A nanobody against ComF operon protein 2

The surface our nanobody covers is mostly one face of a helix, with a largely nonpolar middle and charged residues at either end. It belongs to ComF operon protein 2 from Sporolactobacillus, possibly to a single domain of it. Computation, not experiment, supplies every structure and every verdict on binding here.

The target sequence: MIIHNMMEDAVKDILEKQWGNLSISCYCSECKMDVLAMSLNRLKPHYIRNRAGMMYTKANLMTEQSRATILTAIVESSKVVSAHPCHR

The starting nanobody: QVQLQESGGGLVQAGGSLRLSCAASGSISSAPYNGWYRQAPGKEREFVAAIVGDGVTLYADSVKGRFTISRDNAKNTVYLQMNSLKPEDTAVYYCAVLLNVGERNLYWGQGTQVTVSS

Here is the predicted structure of the unmutated complex.
């Protein structure tokens, strides 16, 4: 049995579409993953374990309210990563 | 609670420009999110542009380079400058605001029609 946080899919999709539009000091894949992780830590998770829960959670995550909250978290996270990039 | 009213829509020829305004009944100076969305007949509402936090602007790929979102906090107004308009930009345009990060409800305007003729 696998439990999956559907916010990972939602945040990743939005981040991919907006990545080039962010004002960030480094656009490497490691910095993108730092922004993704930090954004997820700012957001409430939506765990599911079956197909029916996946469809319901995906529909909820695609609302304009959820999108606004996710974009806000992404922008806030990008500022932190830009100031202190972790390229070790 | 805030009330939003869009204006500036209308009929325009392809290649033309329009500037949409979204006037807020209360202060939006500290709002973490202001956005523009659009909905064409028979289609789902789609994201157009947002101004986030202290002024970070984000755009849908379909409008990047043609549309500019801005906010005038003194006037409690958000703008969408639309240049190089195309027939596929025809839609009802809605402004939205998120007043607080902890609140999950967007406040929406009533919408303004933009029609771009070929």
């Amino acid at each position: 049995m696998i439990i999956h946080n559907m916010m990972e899919d939602a945040v990743k999709d939005i981040l991919e579409k907006q990545w080039g539009n962010l004002s960030i000091s480094c656009y490497c894949s490691e910095c993108k993953m730092d922004v993704l992780a930090m954004s997820l830590n700012r957001l409430k998770p939506h765990y599911i374990r079956n197909r029916a829960g996946m469809m319901y959670t995906k529909a909820n995550l695609m609302t304009e309210q959820s999108r606004a909250t996710i974009l806000t978290a992404i922008v806030e996270s990008s500022k932190v990563v830009s100031a202190h990039p972790c390229h070790r | 609670q805030v009330q939003l009213q869009e204006s500036g829509g209308g009929l325009v020829q392809a290649g033309g420009s329009l500037r949409l305004s979204c006037a807020a009944s209360g202060s939006i100076s500290s709002a973490p999110y202001n956005g523009w969305y659009r909905q064409a007949p028979g289609k789902e509402r789609e994201f157009v542009a947002a101004i986030v936090g202290d002024g970070v602007t984000l755009y849908a790929d379909s409008v990047k380079g043609r549309f500019t979102i801005s906010r005038d906090n003194a006037k409690n107004t958000v703008y969408l400058q639309m240049n190089s308009l195309k027939p596929e930009d025809t839609a009802v345009y809605y402004c939205a605001v998120l007043l607080n990060v902890g609140e999950r409800n967007l406040y929406w305007g009533q919408g303004t029609q933009v029609t771009v003729s070929s």

Numbering is sequential along each chain, not by an antibody scheme. At the outset, the binder's framework and CDR3 meet target Glu64, CDR1 lies against Ala68 and Leu71, and CDR2 reaches Val75 and Lys79. Each variant is built on, and compared with, the best design so far, which we call the template. Mutations are always in the binder.

1. Arg104Gly with Asn105Arg, both in CDR3, ranks higher and becomes the template. Old and new residues alike only graze the target, around Gln65. Nearby, binder Leu106 gains a backbone hydrogen bond to Gln65, although Tyr59 loses one to target Gln18 and Phe47 leaves target Leu71. Glycine may let the loop settle, but we cannot separate the mutations.

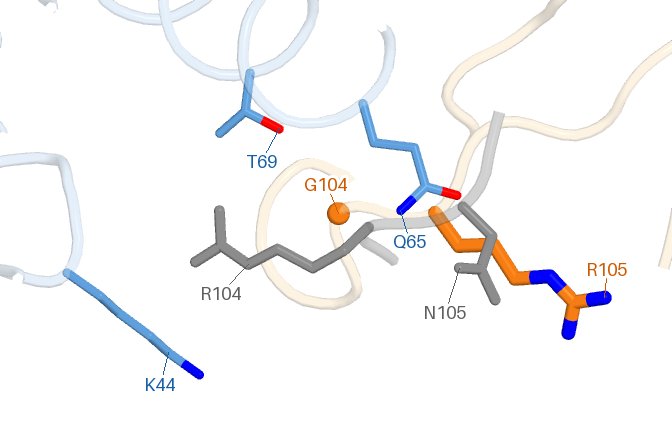
Arg104Gly and Asn105Arg near target Lys44, Gln65 and Thr69, with old side chains gray, new ones orange and target residues blue. In every panel, a dashed line is a polar contact in that particular model; only those that persist from model to model count as bonds in the text.

2. With Pro32Val and Gly104Ser, computed binding goes down. Val32 in CDR1 sits more firmly on target Thr72 than proline did, and Ser104 adds a backbone hydrogen bond to Gln65. These gains do not explain the decline; perhaps the loops favor proline's rigidity or glycine's freedom.

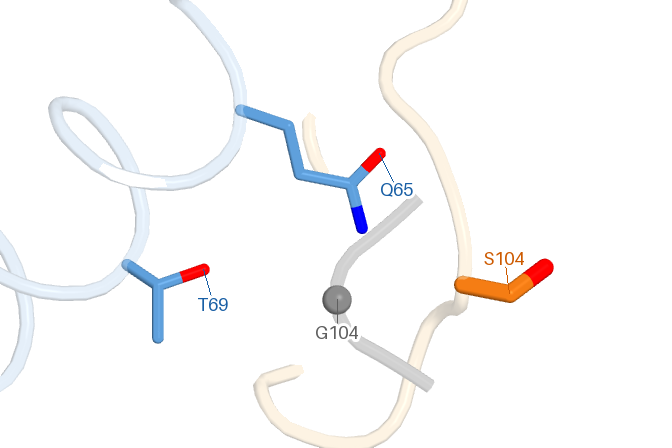
Gly104Ser beside target Gln65 and Thr69.

3. Tyr33His plus Val56Leu comes out behind in the prediction. In the template, Tyr33 covers target Ala68 and Leu71, while Val56 in CDR2 rests against Val75. The variant cannot be placed reliably, so its contacts are unknown. A smaller, more polar ring may suit this nonpolar patch less well, or leucine may fit poorly.

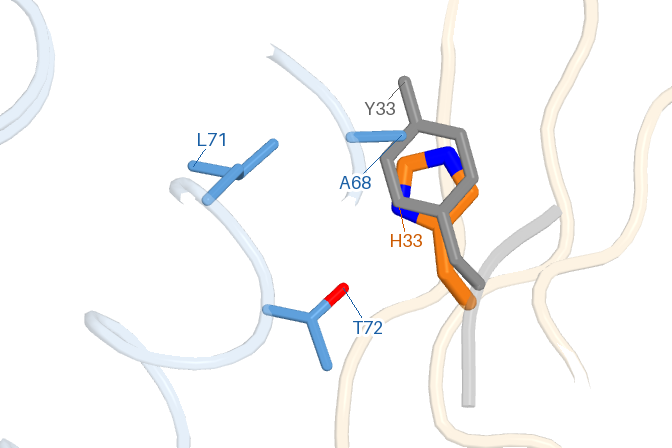
Tyr33His with target Ala68, Leu71 and Thr72.

4. Leu98Ile and Leu106Met, in CDR3, leave the ranking about level, and the template stays. Position 98 only brushes the helix either way. Met106 keeps leucine's contacts with target Glu64 and Gln65 but gives up Ala68, while binder Gly104 gains a backbone hydrogen bond to Gln65. Similar hydrophobic side chains seem tolerated here.

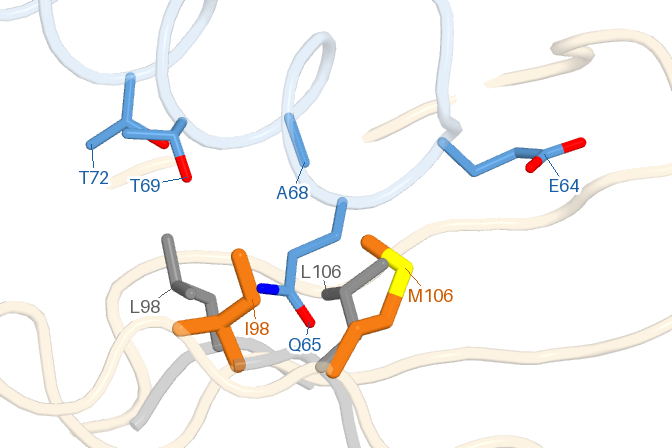
Leu106Met and Leu98Ile along target Glu64, Gln65, Ala68, Thr69 and Thr72.

5. Val56Pro with Leu98Phe is predicted to destabilize the complex, and the binder's position becomes uncertain. Proline replaces a valine that leans on target Val75 and could distort the CDR2 backbone. Phenylalanine may be too bulky where leucine skims Ala68, Thr69 and Thr72.

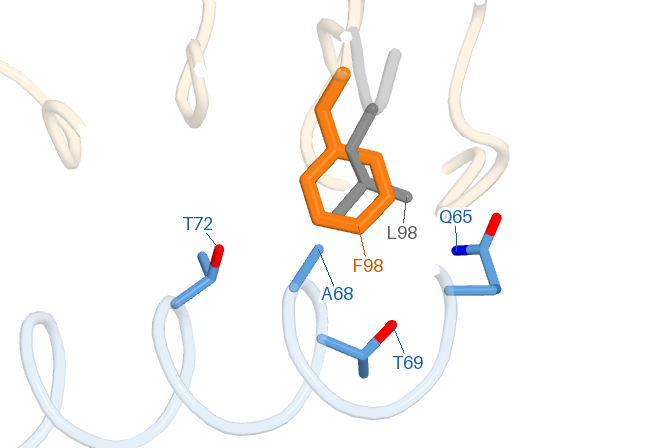
Leu98Phe facing target Gln65, Ala68, Thr69 and Thr72.

6. For Val52Thr and Leu98His, computed binding drops sharply, with no dependable placement. Val52 in CDR2 lies against target Thr72 and Val75. Threonine keeps its shape but swaps a methyl for a hydroxyl, which is costly to bury without a partner. Histidine adds polarity too, so either could be responsible.

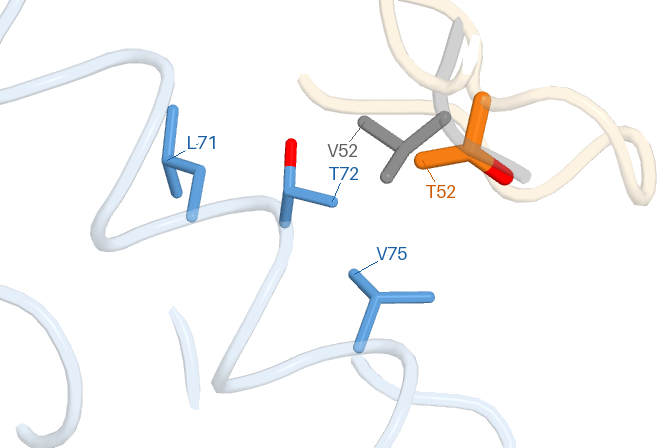
Val52Thr, laid onto the earlier design's pose, with target Leu71, Thr72 and Val75.

7. Val56Ile together with Leu98Thr ranks far lower, and again we have no trustworthy model of the complex. Isoleucine enlarges the side chain meeting target Val75, while threonine makes position 98 shorter and more polar. Leu98 has little direct contact to lose, so it may matter by supporting its own loop.

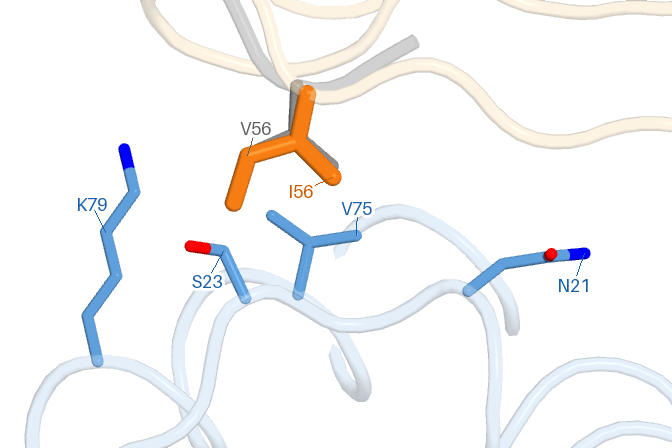
Val56Ile among target Asn21, Ser23, Val75 and Lys79.

8. Tyr33Ser and Val52Ile fall behind the template in the prediction. Serine removes the ring over target Ala68 and Leu71, and isoleucine adds bulk where valine meets Thr72 and Val75. A gap beside a crowded spot is plausible, but the placement is too uncertain to show it.

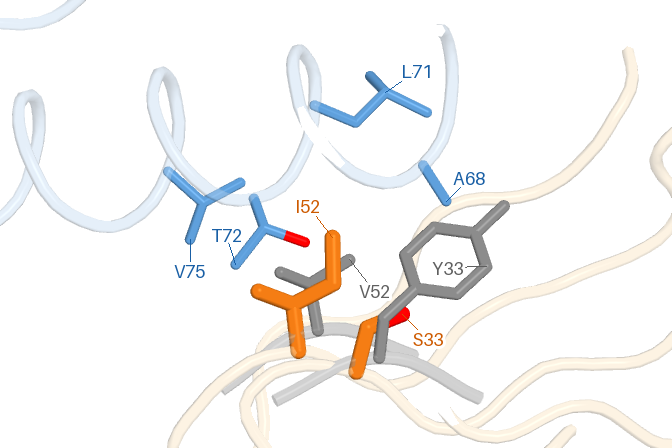
Val52Ile and Tyr33Ser over target Ala68, Leu71, Thr72 and Val75.

9. Tyr33Leu with Asp54Gly ranks lower and yields no reliable pose. Leucine is hydrophobic but lacks tyrosine's broad, flat face for Ala68 and Leu71. Glycine removes the CDR2 side chain that forms a salt bridge with target Lys79. We cannot tell which loss matters more.

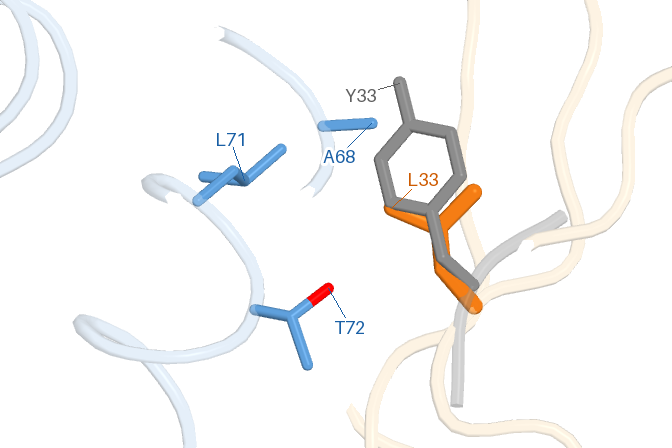
Tyr33Leu next to target Ala68, Leu71 and Thr72.

10. Gly53Ser and Leu58Phe, in CDR2, are predicted to stabilize the complex, and both are carried forward. Leu58 rested on target Leu71; the phenylalanine ring spans Gln18, Leu71 and Val75, plausibly filling that surface better. Ser53 lightly meets Val75, Glu76 and Lys79, where glycine had no steady contact. Elsewhere, binder Arg45 gains a salt bridge to Glu64, Leu98 settles against Thr72, and Gly104 makes a backbone hydrogen bond to Gln65.

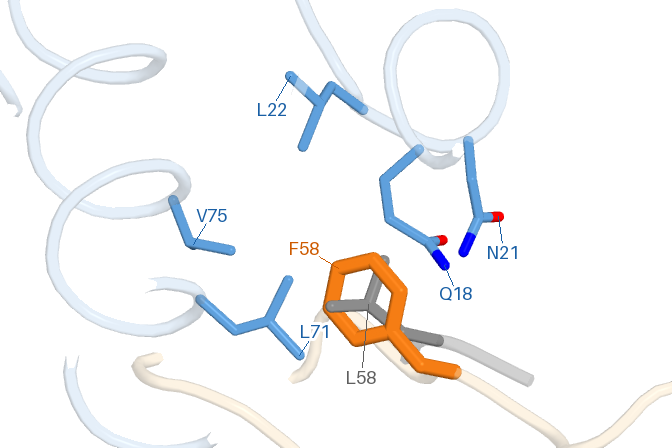
Leu58Phe amid target Gln18, Asn21, Leu22, Leu71 and Val75.

11. Phe58Trp with Leu98Pro comes out far behind in the prediction, with no clear position on the target. Tryptophan may overfill the space between Gln18, Leu71 and Val75. Yet proline replaces the leucine now touching Thr72 and could disrupt the strand entering CDR3, so tryptophan is not tested cleanly.

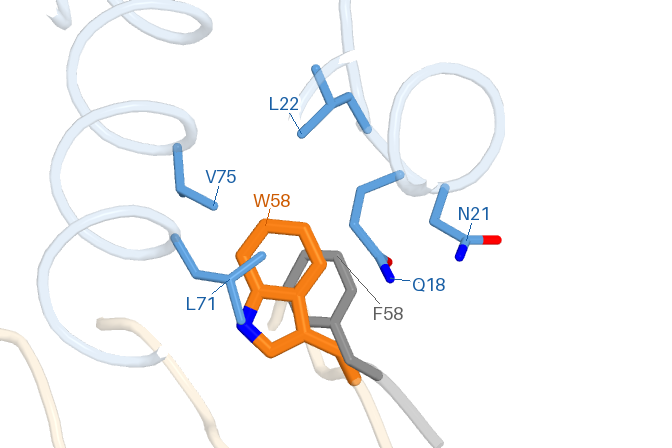
Phe58Trp with target Gln18, Asn21, Leu22, Leu71 and Val75.

12. Pair Tyr33Ser with Asp54Gln, and computed binding goes down. Ser33 only grazes target Ala68, which tyrosine covered, and Gln54 lies against Lys79 without the salt bridge. Framework Tyr37 moves from Glu64 to hydrogen-bond with the backbone of Gln65 and Ala68, while Arg45 loses Glu64 and Pro32 leaves Thr72. The missing ring may unsettle the wider interface.

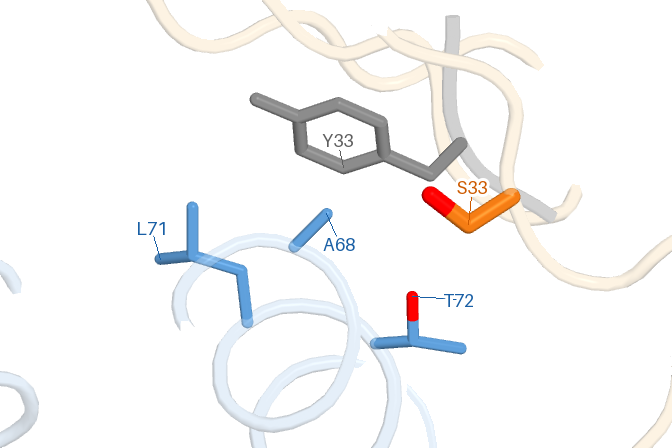
Tyr33Ser near target Ala68, Leu71 and Thr72.

13. Asp54Leu with Val101Ile ranks higher, giving a new template. Leu54 trades the salt bridge for nonpolar contact with target Lys79, whose long carbon chain can accommodate it. In CDR3, Ile101 extends valine's contact with Thr72 to Thr69 and Ala73, and neighboring Gly102 gains a backbone hydrogen bond to target Lys44. The salt bridge appears dispensable, though either mutation could supply the gain.

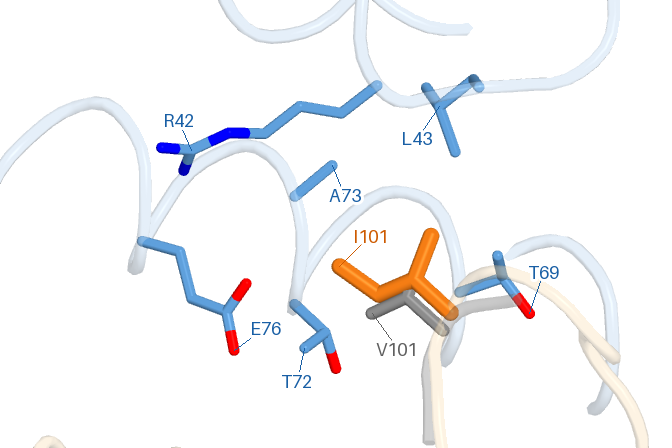
Val101Ile surrounded by target Arg42, Leu43, Thr69, Thr72, Ala73 and Glu76.

14. Ser53Ile and Leu98Asp are predicted to destabilize the complex severely. In this template, Ser53 hydrogen-bonds to target Glu76 and Leu98 rests on Thr69. Isoleucine cannot make that bond, and aspartate finds no steady partner. The binder shifts, Val52 loses Val75, and Tyr37 and Arg45 both leave Glu64, which new contacts elsewhere apparently cannot offset.

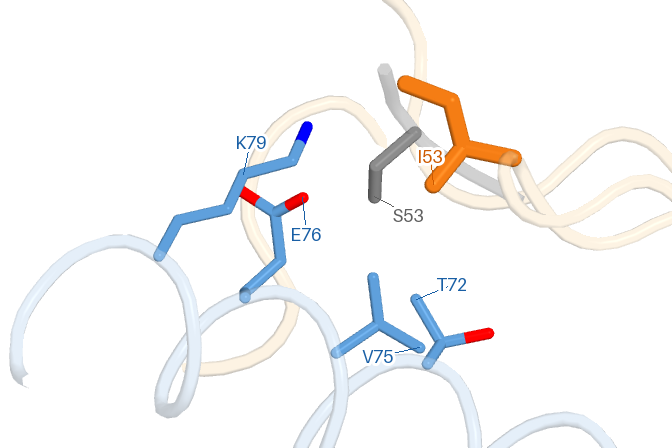
Ser53Ile beside target Thr72, Val75, Glu76 and Lys79.

15. Tyr33Gly plus Ser53Gln ranks far lower. Glycine abandons target Ala68, and glutamine, though polar, only brushes Glu76, perhaps being too long to reproduce serine's hydrogen bond. The binder slides again, parting Pro32 from Thr72, and Tyr37 and Arg45 from Glu64.

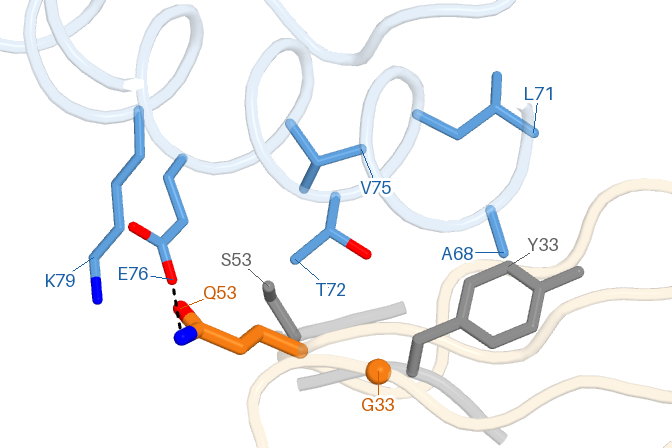
Ser53Gln and Tyr33Gly along target Ala68, Leu71, Thr72, Val75, Glu76 and Lys79.

16. With Ser53Thr and Gly104Ser, the design comes out behind in the prediction. Thr53 keeps a hydroxyl but lies against target Val75 instead of bonding to Glu76. Ser104 lacks glycine's backbone hydrogen bond to Gln65, and binder Leu98, Gly102 and Arg105 lose Thr69, Lys44 and Gln65, respectively. Both positions may have little tolerance for added bulk.

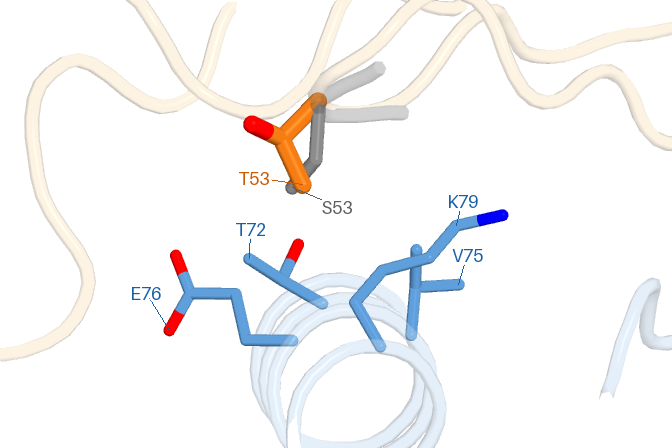
Ser53Thr near target Thr72, Val75, Glu76 and Lys79.

The best design overall is variant 13, carrying Gly53Ser, Asp54Leu, Leu58Phe, Val101Ile, Arg104Gly and Asn105Arg. It ranks far above the start, and its predicted interface is moderately confident.

Its sequence: QVQLQESGGGLVQAGGSLRLSCAASGSISSAPYNGWYRQAPGKEREFVAAIVSLGVTFYADSVKGRFTISRDNAKNTVYLQMNSLKPEDTAVYYCAVLLNIGEGRLYWGQGTQVTVSS

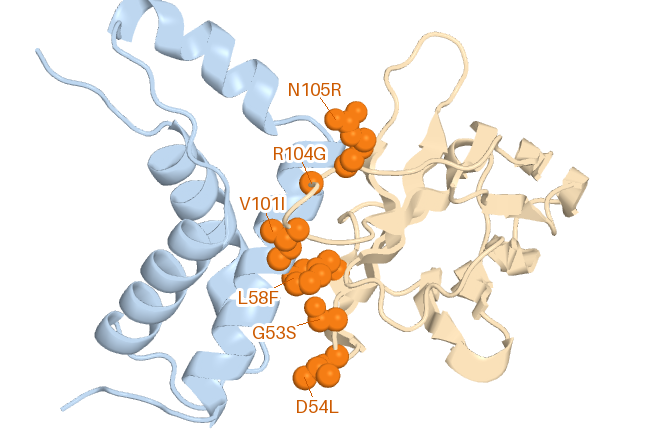
The whole final complex, with the target pale blue, the binder pale orange and side chains that differ from the start as orange spheres.

So what does this target want? Mutations always come in pairs here, so single-position preferences are inferences. The predictions favor hydrophobic cover along the helix: binder Tyr33 over target Ala68, compact Val52 and Val56 against Val75, and Phe58 across Gln18, Leu71 and Val75. They also favor aliphatic side chains at 98 and 101 near Thr69, and leucine at 54 against Lys79.

Around that core, the favored design places small, polar Ser53 at target Glu76 and gathers Tyr37, Arg45, Leu106 and Trp108 around Glu64. Its CDR3 rests Arg105 against Gln65 and makes backbone hydrogen bonds from Gly102 to Lys44 and from Gly104 and Leu106 to Gln65. The predictions argue against replacing Tyr33, Val52 or Val56, enlarging Ser53 or Gly104, and putting a polar, charged, aromatic or proline residue at 98.